Designing a nanobody against a DNA primase/polymerase domain

The target is DNA primase/polymerase bifunctional N-terminal domain-containing protein: MRELDRWTAADGKRPIAPTGSPASTTKPETWTTHDAVQDGPHGVMLGGGLACIDLDHCISRRGKVADWAIEIIRAVPGAVVERSVSRRGLHIFGLLPEGPGRRRGCVEIYSRARFIRTTEDIYRMGGLVDLAPAVRVAAALQREGRIPER

The starting binder, a nanobody numbered sequentially like the target: DVQLVESGGGLVQAGGSLRLSCAASGFDFKDSDMYWGRQAPGKGREWVSGIGYNPANTAYASSVKGRFTISRDNAKNTLYLQMNNLKPEDTALYYCVKQELRGDDDDSGGRARSYWGQGTQVTVSS

Folding the sequences together gives this model.
Amino acid sequence: MRELDRWTAADGKRPIAPTGSPASTTKPETWTTHDAVQDGPHGVMLGGGLACIDLDHCISRRGKVADWAIEIIRAVPGAVVERSVSRRGLHIFGLLPEGPGRRRGCVEIYSRARFIRTTEDIYRMGGLVDLAPAVRVAAALQREGRIPER
Amino acid sequence: DVQLVESGGGLVQAGGSLRLSCAASGFDFKDSDMYWGRQAPGKGREWVSGIGYNPANTAYASSVKGRFTISRDNAKNTLYLQMNNLKPEDTALYYCVKQELRGDDDDSGGRARSYWGQGTQVTVSS
């Protein structure tokens, strides 16, 4: 993931191009390397196979990770997972074909034209692997009524 | 009570092979996701390869894909790493790692807990 030229600095959750102007989620000329932004808040642009499954509100105030989130994460045991900026959610990074965003309550799936603020607060070490198994588990959990709305 | 004991490291010439083993005890091995990590001299720890409780679910770092094969034998509570076509940059202390995703422990802070063995040294000469 760090080897990609899909990185920008961040002002909160907003991507900032090397020029200091807002970065575009669709214009690669506004992006840079991880090395150029690693010393401050930064994030990554999804697309080109790079995807993220956002597990929102899956961490309680006491730090317990919800069972529905664990089942999704275990479907892809080689995928890198980090805590979100809010410390209430998790990001699973990996590979999916480009497609429109999908929302299943607290689970959101993005694979193009989206900036994800990264934290390097690693929940689980891993690489970029096919996330299709996790997408299928999320669909099954939603059919069972096990993914919270919000 | 978690114990992870790595073995099978050694000195090997570039292009050679080694097979690492990790004897696991003190937990339900067959229900655990496992991985290999390594630490080269002067570098931080690096994830190398992972395997789920379902052994078909495997993943590799790009630097080792096609050369290394992770496997497990649940009857023997043992994790393996077959390393082929070894390169000098593979020189590192190799660790067996148990990844715990859910804690009953309130102080987890939403972090997975990792248990690391003591490691086995792999040295690849040019």

Every structure and binding verdict here comes from prediction, and none from measurement.

Q: Say we engineer N57Y in CDR2 and Q99E in CDR3 into the binder. Gain, loss, or no real change in predicted binding?

A: A predicted gain. Binder N57 rests against target P77, and the larger tyrosine covers target A75 as well. Binder E99 keeps the glutamine's contact with target R124 and adds a salt bridge. Both a ring on a nonpolar surface and an acid beside an arginine make chemical sense, but their shares cannot be separated. This design becomes the reference, the best so far, on which the next round builds.

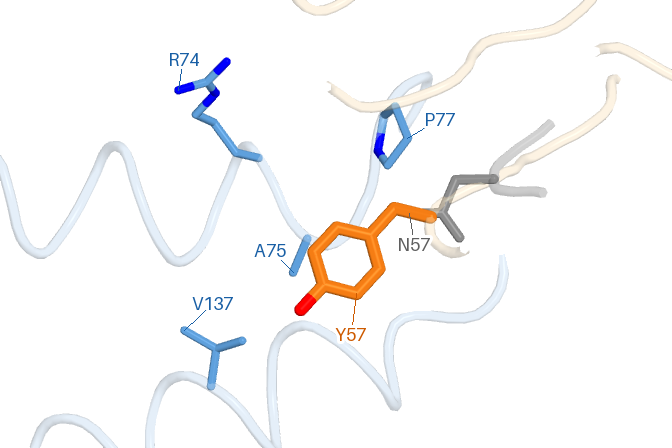
N57Y near target R74, A75, P77 and V137, with the old side chain gray, the new one orange and target residues blue. Each close-up shows one of several predicted models, with close polar atoms joined by dashes; the discussion ignores those that don't recur across predictions.

Q: Does R102P, in CDR3, push the binder's predicted affinity up or down?

A: Down, by a lot. Binder R102 only grazes target I70 and Y123. Proline sits more firmly against that tyrosine, but neighbouring binder L101 loses its contact with target I73 and its backbone hydrogen bond to target Y123. Proline restricts the backbone, so it probably distorts this part of the loop. The reference stays.

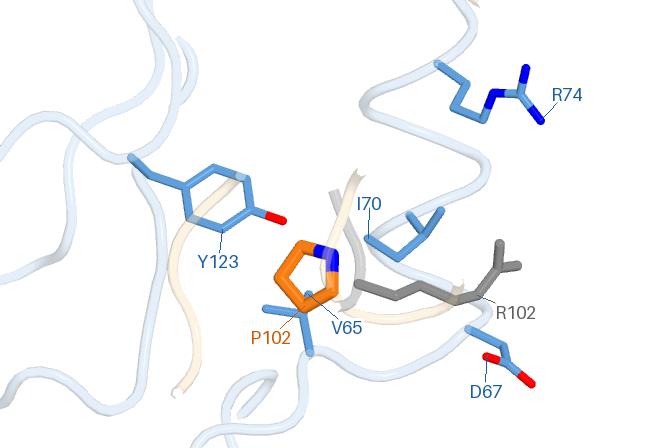
R102P with target V65, D67, I70, R74 and Y123.

Q: How would you characterise the effect of L101W, in CDR3, on modelled binding?

A: Strongly unfavourable. Binder L101 nestles among target I70, I73, R74 and Y123. Tryptophan touches these and target R124 too, but the backbone hydrogen bond to target Y123 disappears. Binder A112 gains a backbone bond to that tyrosine, while binder G110 loses one to target G63. The bulky ring seems to shift the loop, so touching more residues need not mean fitting better. Leucine stays.

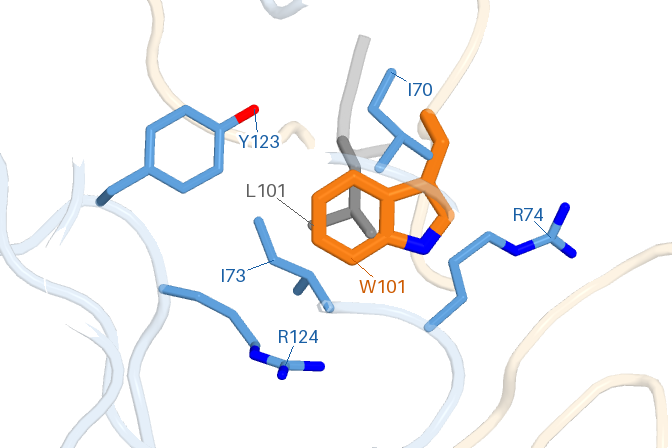
L101W with target I70, I73, R74, Y123 and R124.

Q: Suppose we make Y57D in CDR2 and L101I in CDR3. Is the prediction a gain, a loss, or no real change?

A: A large predicted loss. The variant has no reliable docked position, so its contacts cannot be read. Aspartate puts a charge where the binder's ring covered target A75 and P77, and isoleucine branches closer to the backbone than leucine, which may fit poorly beside target I73 and Y123. Either could be responsible, and neither is kept.

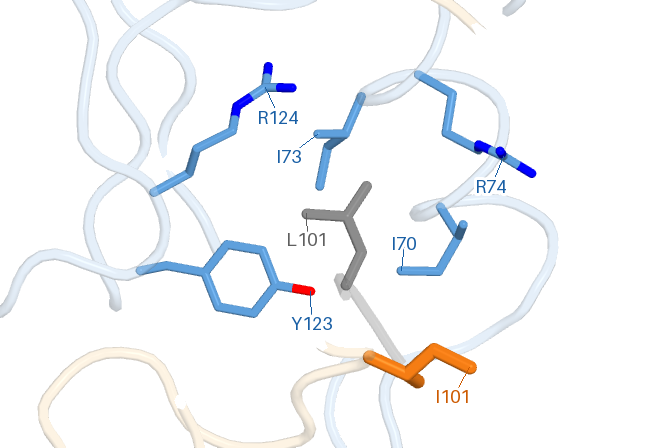
L101I, with the variant laid onto the earlier design's pose, near target I70, I73, R74, Y123 and R124.

Q: In your opinion, does S114Y, in CDR3, move the expected affinity up or down?

A: Up. Binder S114 has no steady partner, whereas tyrosine lies against target M125 and hydrogen bonds to its backbone. Its length probably lets it reach a surface that serine cannot. Elsewhere, binder Y35 and A112 gain hydrogen bonds to the backbone of target G78 and Y123 respectively, while binder W47 leaves target M125, G126 and G127. S114Y joins the reference.

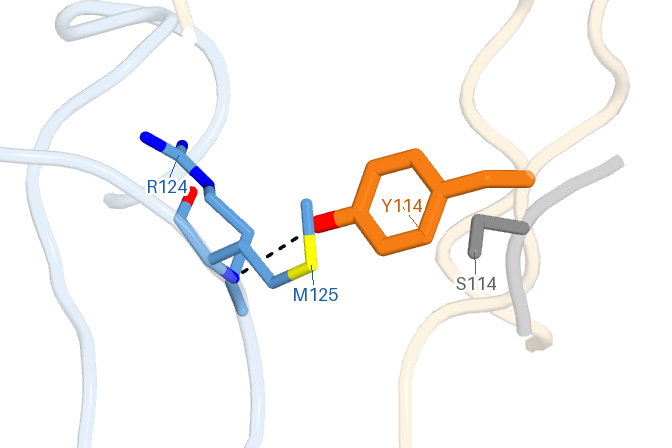
S114Y with target R124 and M125.

Q: What effect do I51F and G52S, both in CDR2, have on predicted binding?

A: A neutral one. Binder position 51 only brushes target P77 with either side chain. Binder G52 brushes it too, and serine there makes a hydrogen bond to the backbone of target R74. However, binder D31 loses its backbone bond to that arginine, and binder Y35 its bond to target G78. The changes may simply cancel, and the reference is unchanged.

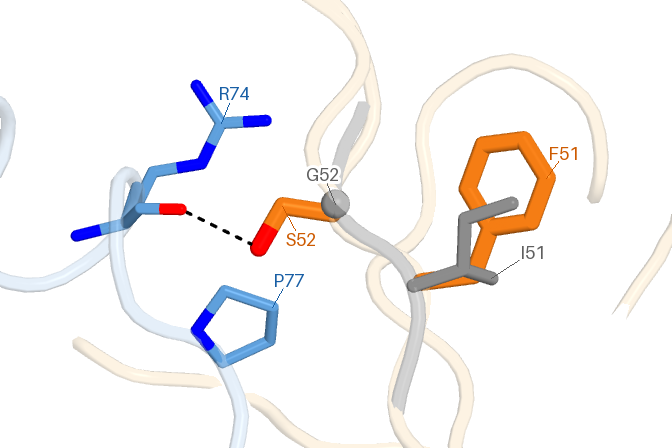
G52S and I51F with target R74 and P77.

Q: Say we introduce A59M in CDR2 and A112K in CDR3. Gain, loss, or no real change in modelled binding?

A: A heavy loss in the model, with no trustworthy pose to inspect. In the reference, binder A59 touches target V129, while binder A112 pairs its backbone with target Y123 and lies against target R124. Lysine would bring a positive charge near that arginine, and methionine needs more room than alanine, but these explanations are guesses. Both alanines stay.

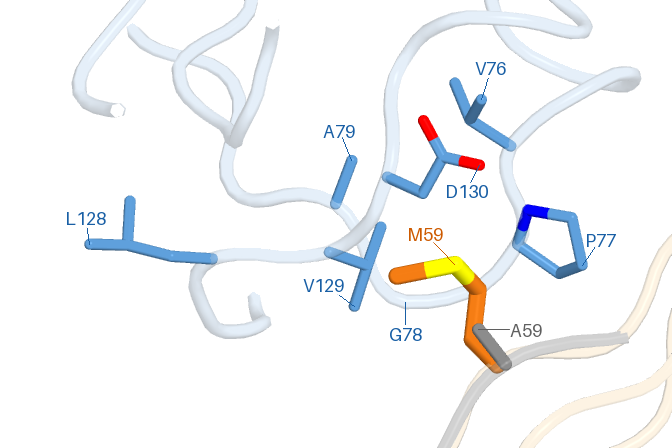
A59M, with the variant laid onto the earlier design's pose, near target P77, G78, L128 and V129.

Q: Would you expect D105V, in CDR3, to push predicted affinity up or down?

A: Up. Binder D105 makes no lasting contact. Valine settles among target I59, G63, R83 and Y123 and forms a backbone hydrogen bond with the glycine. A small hydrophobic side chain probably suits this spot because it can be buried without the cost of stripping water from a charge. The loop also rearranges: binder G103 pairs with the backbone of target V65, binder R102 takes over L101's backbone bond to target Y123, and binder G109 lets go of target R83. D105V enters the reference.

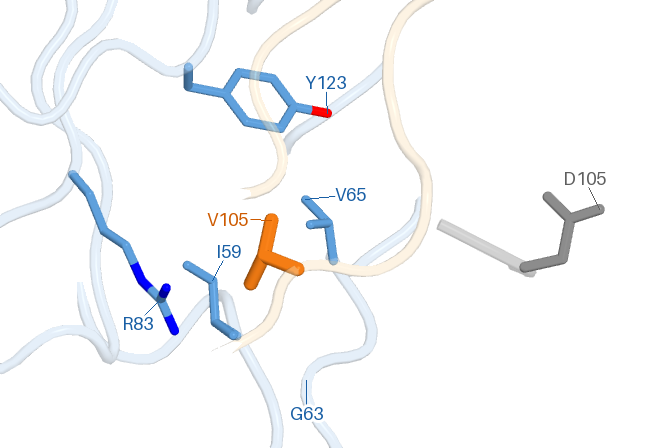
D105V, with the old binder laid onto the new pose, near target I59, G63, V65, R83 and Y123.

Q: How would you describe the predicted effect of Y35H in CDR1 together with D106S in CDR3?

A: Favourable: modelled binding improves. Binder Y35 touches target P77 and G78 and hydrogen bonds to target G78 and R124, while histidine keeps only the proline contact. Binder D106 makes backbone hydrogen bonds to target R83 and R87, while serine merely skims target R62 and G63. Binder L101 regains contact with target Y123, but overall the contacts do not explain the improvement. Both mutations pass into the reference.

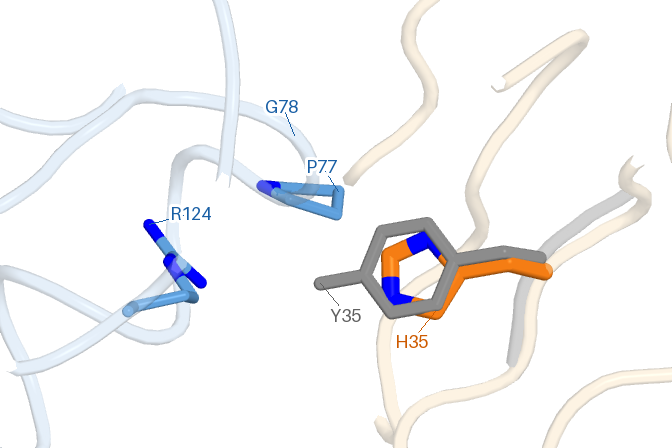
Y35H with target P77, G78 and R124.

Q: Suppose we engineer in H35N in CDR1 and I51L in CDR2. Gain, loss, or no real change in the prediction?

A: No real change. Asparagine at binder position 35 loosens the contact with target P77, and position 51 remains on the fringe of that proline. Binder W47 and A59 now touch it, perhaps compensating, and binder Y57 reaches target V137. The reference holds.

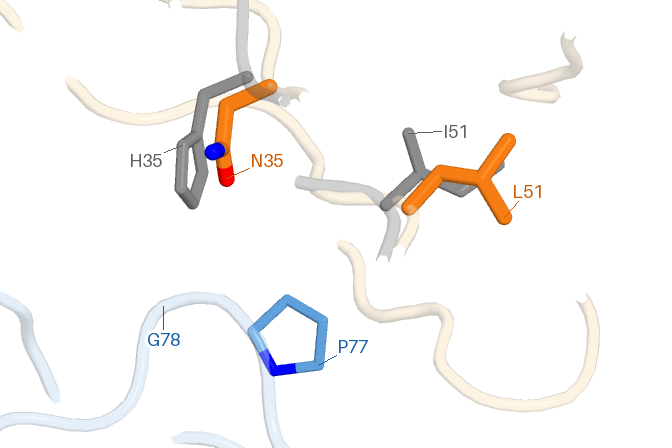
H35N and I51L with target P77 and G78.

Q: Do D33Q in CDR1 and Y57V in CDR2 send the modelled affinity up or down?

A: Sharply down. Binder D33 forms a salt bridge with target R74. Neutral glutamine gives this up, instead touching target P77 and hydrogen bonding to the backbone of target G78, and binder D31 loses its backbone bond to the arginine. Valine at binder position 57 keeps target P77 but no longer covers A75. The lost charge pair and the lost ring are both plausible causes, and neither mutation is kept.

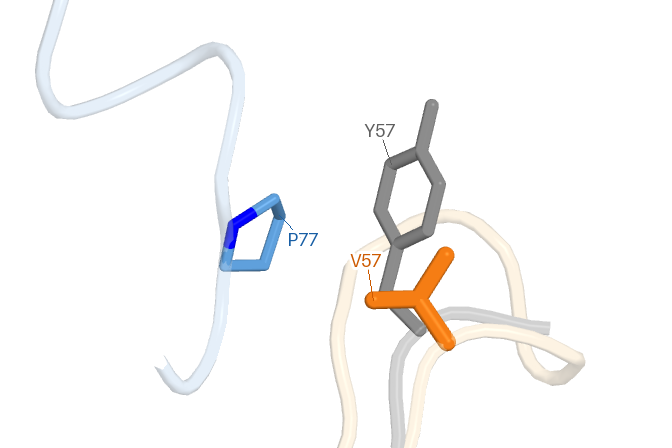
Y57V, with the old binder laid onto the new pose, near target P77.

Q: Characterise the effect of H35W in CDR1 and A59F in CDR2 on computed binding.

A: Neutral: the prediction hardly moves. Binder W35 adds target G78 to the histidine's P77 contact, and binder F59 adds target P77 to the alanine's V129 contact. Yet framework residue W47 of the binder loses target G78 and V129, so the new rings may just take over its surface. Since phenylalanine is tolerated here, bulk at position 59 is a weak explanation for the A59M and A112K result. The reference stands.

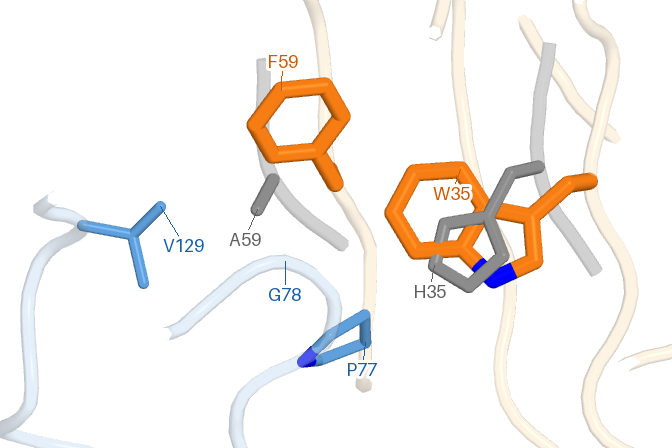
A59F and H35W with target P77, G78 and V129.

Q: Say we put L101Y into CDR3. Gain, loss, or no real change in expected binding?

A: A large predicted loss. Binder L101 now lies against target R74, Y123 and R124. Tyrosine keeps target R74, reaches I70 and I73 and hydrogen bonds to R124, but it leaves Y123, as does the backbone bond from binder R102. Taken with tryptophan, and less directly isoleucine, this suggests that the site needs leucine's particular shape. Leucine is retained.

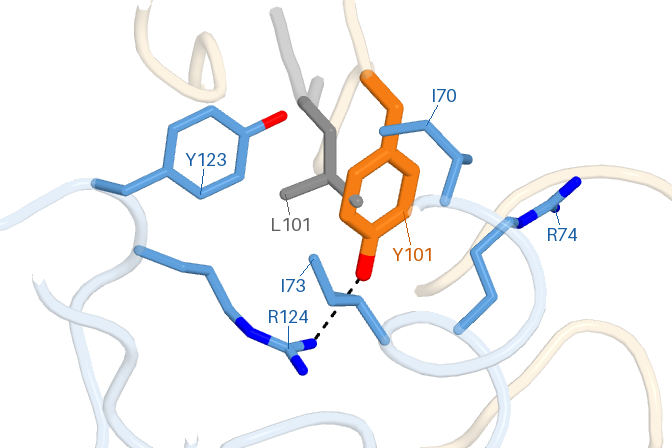
L101Y with target I70, I73, R74, Y123 and R124.

Q: What is your view on D104I, in CDR3: predicted affinity up or down?

A: Neither direction, it seems. Binder D104 hovers by the target loop from R62 to V65, and isoleucine leans on target K64. Binder S106 gains a backbone hydrogen bond to target R83 and binder D107 a salt bridge with target R87, but binder L101 slips off target Y123. Position 104 may be too peripheral for a hydrophobic side chain to pay. The mutation is set aside.

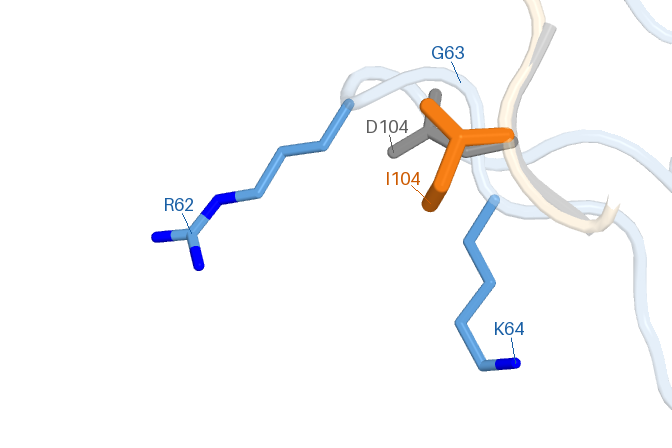
D104I with target R62, G63 and K64.

Q: How does Y53W, in CDR2, affect modelled binding?

A: It leaves the prediction essentially unaltered. Both binder rings lie against target R74, and binder D33 makes a little more contact with that arginine. Aromatic faces suit arginine's flat, charged end, and tyrosine apparently supplies enough. The reference keeps Y53.

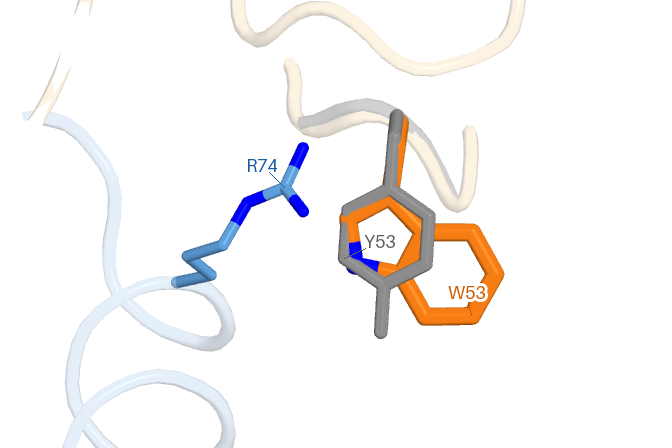
Y53W with target R74.

Q: Suppose we make Y57F in CDR2 and D104Y in CDR3. Gain, loss, or no real change in predicted binding?

A: No real change. Binder F57 still covers target A75 and P77 and adds V137, suggesting that the ring matters more than the hydroxyl. Binder Y104 leans on target K64, as isoleucine did. Binder L101 and Y114 lose their side-chain contacts with target Y123 and M125 respectively, which may offset any benefit. Neither mutation is carried forward.

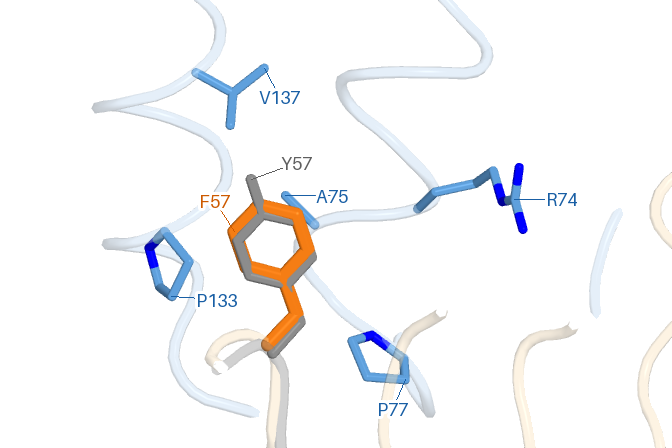
Y57F with target R74, A75, P77, P133 and V137.

The best design overall carries Y35H, N57Y, Q99E, D105V, D106S and S114Y. It is predicted to bind far better than the starting nanobody, with a confidently modelled interface.

Its sequence is: DVQLVESGGGLVQAGGSLRLSCAASGFDFKDSDMHWGRQAPGKGREWVSGIGYNPAYTAYASSVKGRFTISRDNAKNTLYLQMNNLKPEDTALYYCVKEELRGDVSDSGGRARYYWGQGTQVTVSS

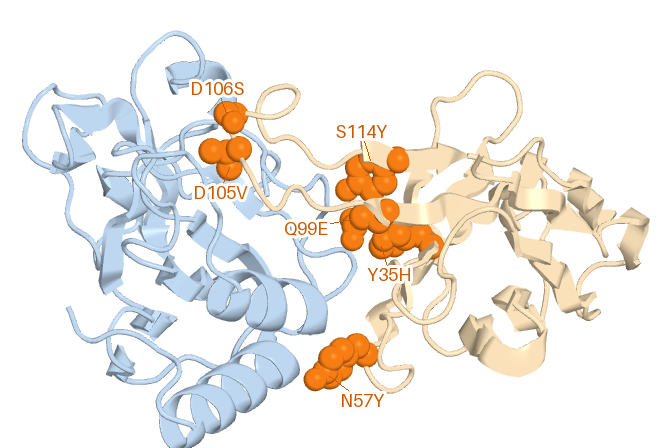
The whole final complex, with the target pale blue, the binder pale orange and side chains that differ from the start as orange spheres.

For this target, the predictions favor a CDR3 that combines well-fitted hydrophobic side chains with backbone hydrogen bonds to target G63, V65 and Y123. The clearest evidence, from single mutations, supports leucine at binder position 101 beside target R74 and Y123, valine at 105 near target I59 and Y123, and tyrosine at 114 against target M125.

They also favor acids facing the target's arginines, with binder D31 and D33 at target R74 and binder E99 at target R124. Aromatic rings suit binder position 53, against target R74, and position 57, over target A75 and P77. The support for positions 33, 57 and 99 comes from paired mutations, and position 31 was never varied.

Binder positions 35, 51 and 104 appear tolerant. The predictions argue against large rings at 101 and proline at 102 and, less certainly, against isoleucine at 101, lysine at 112, and removing the acid at 33 or the ring at 57.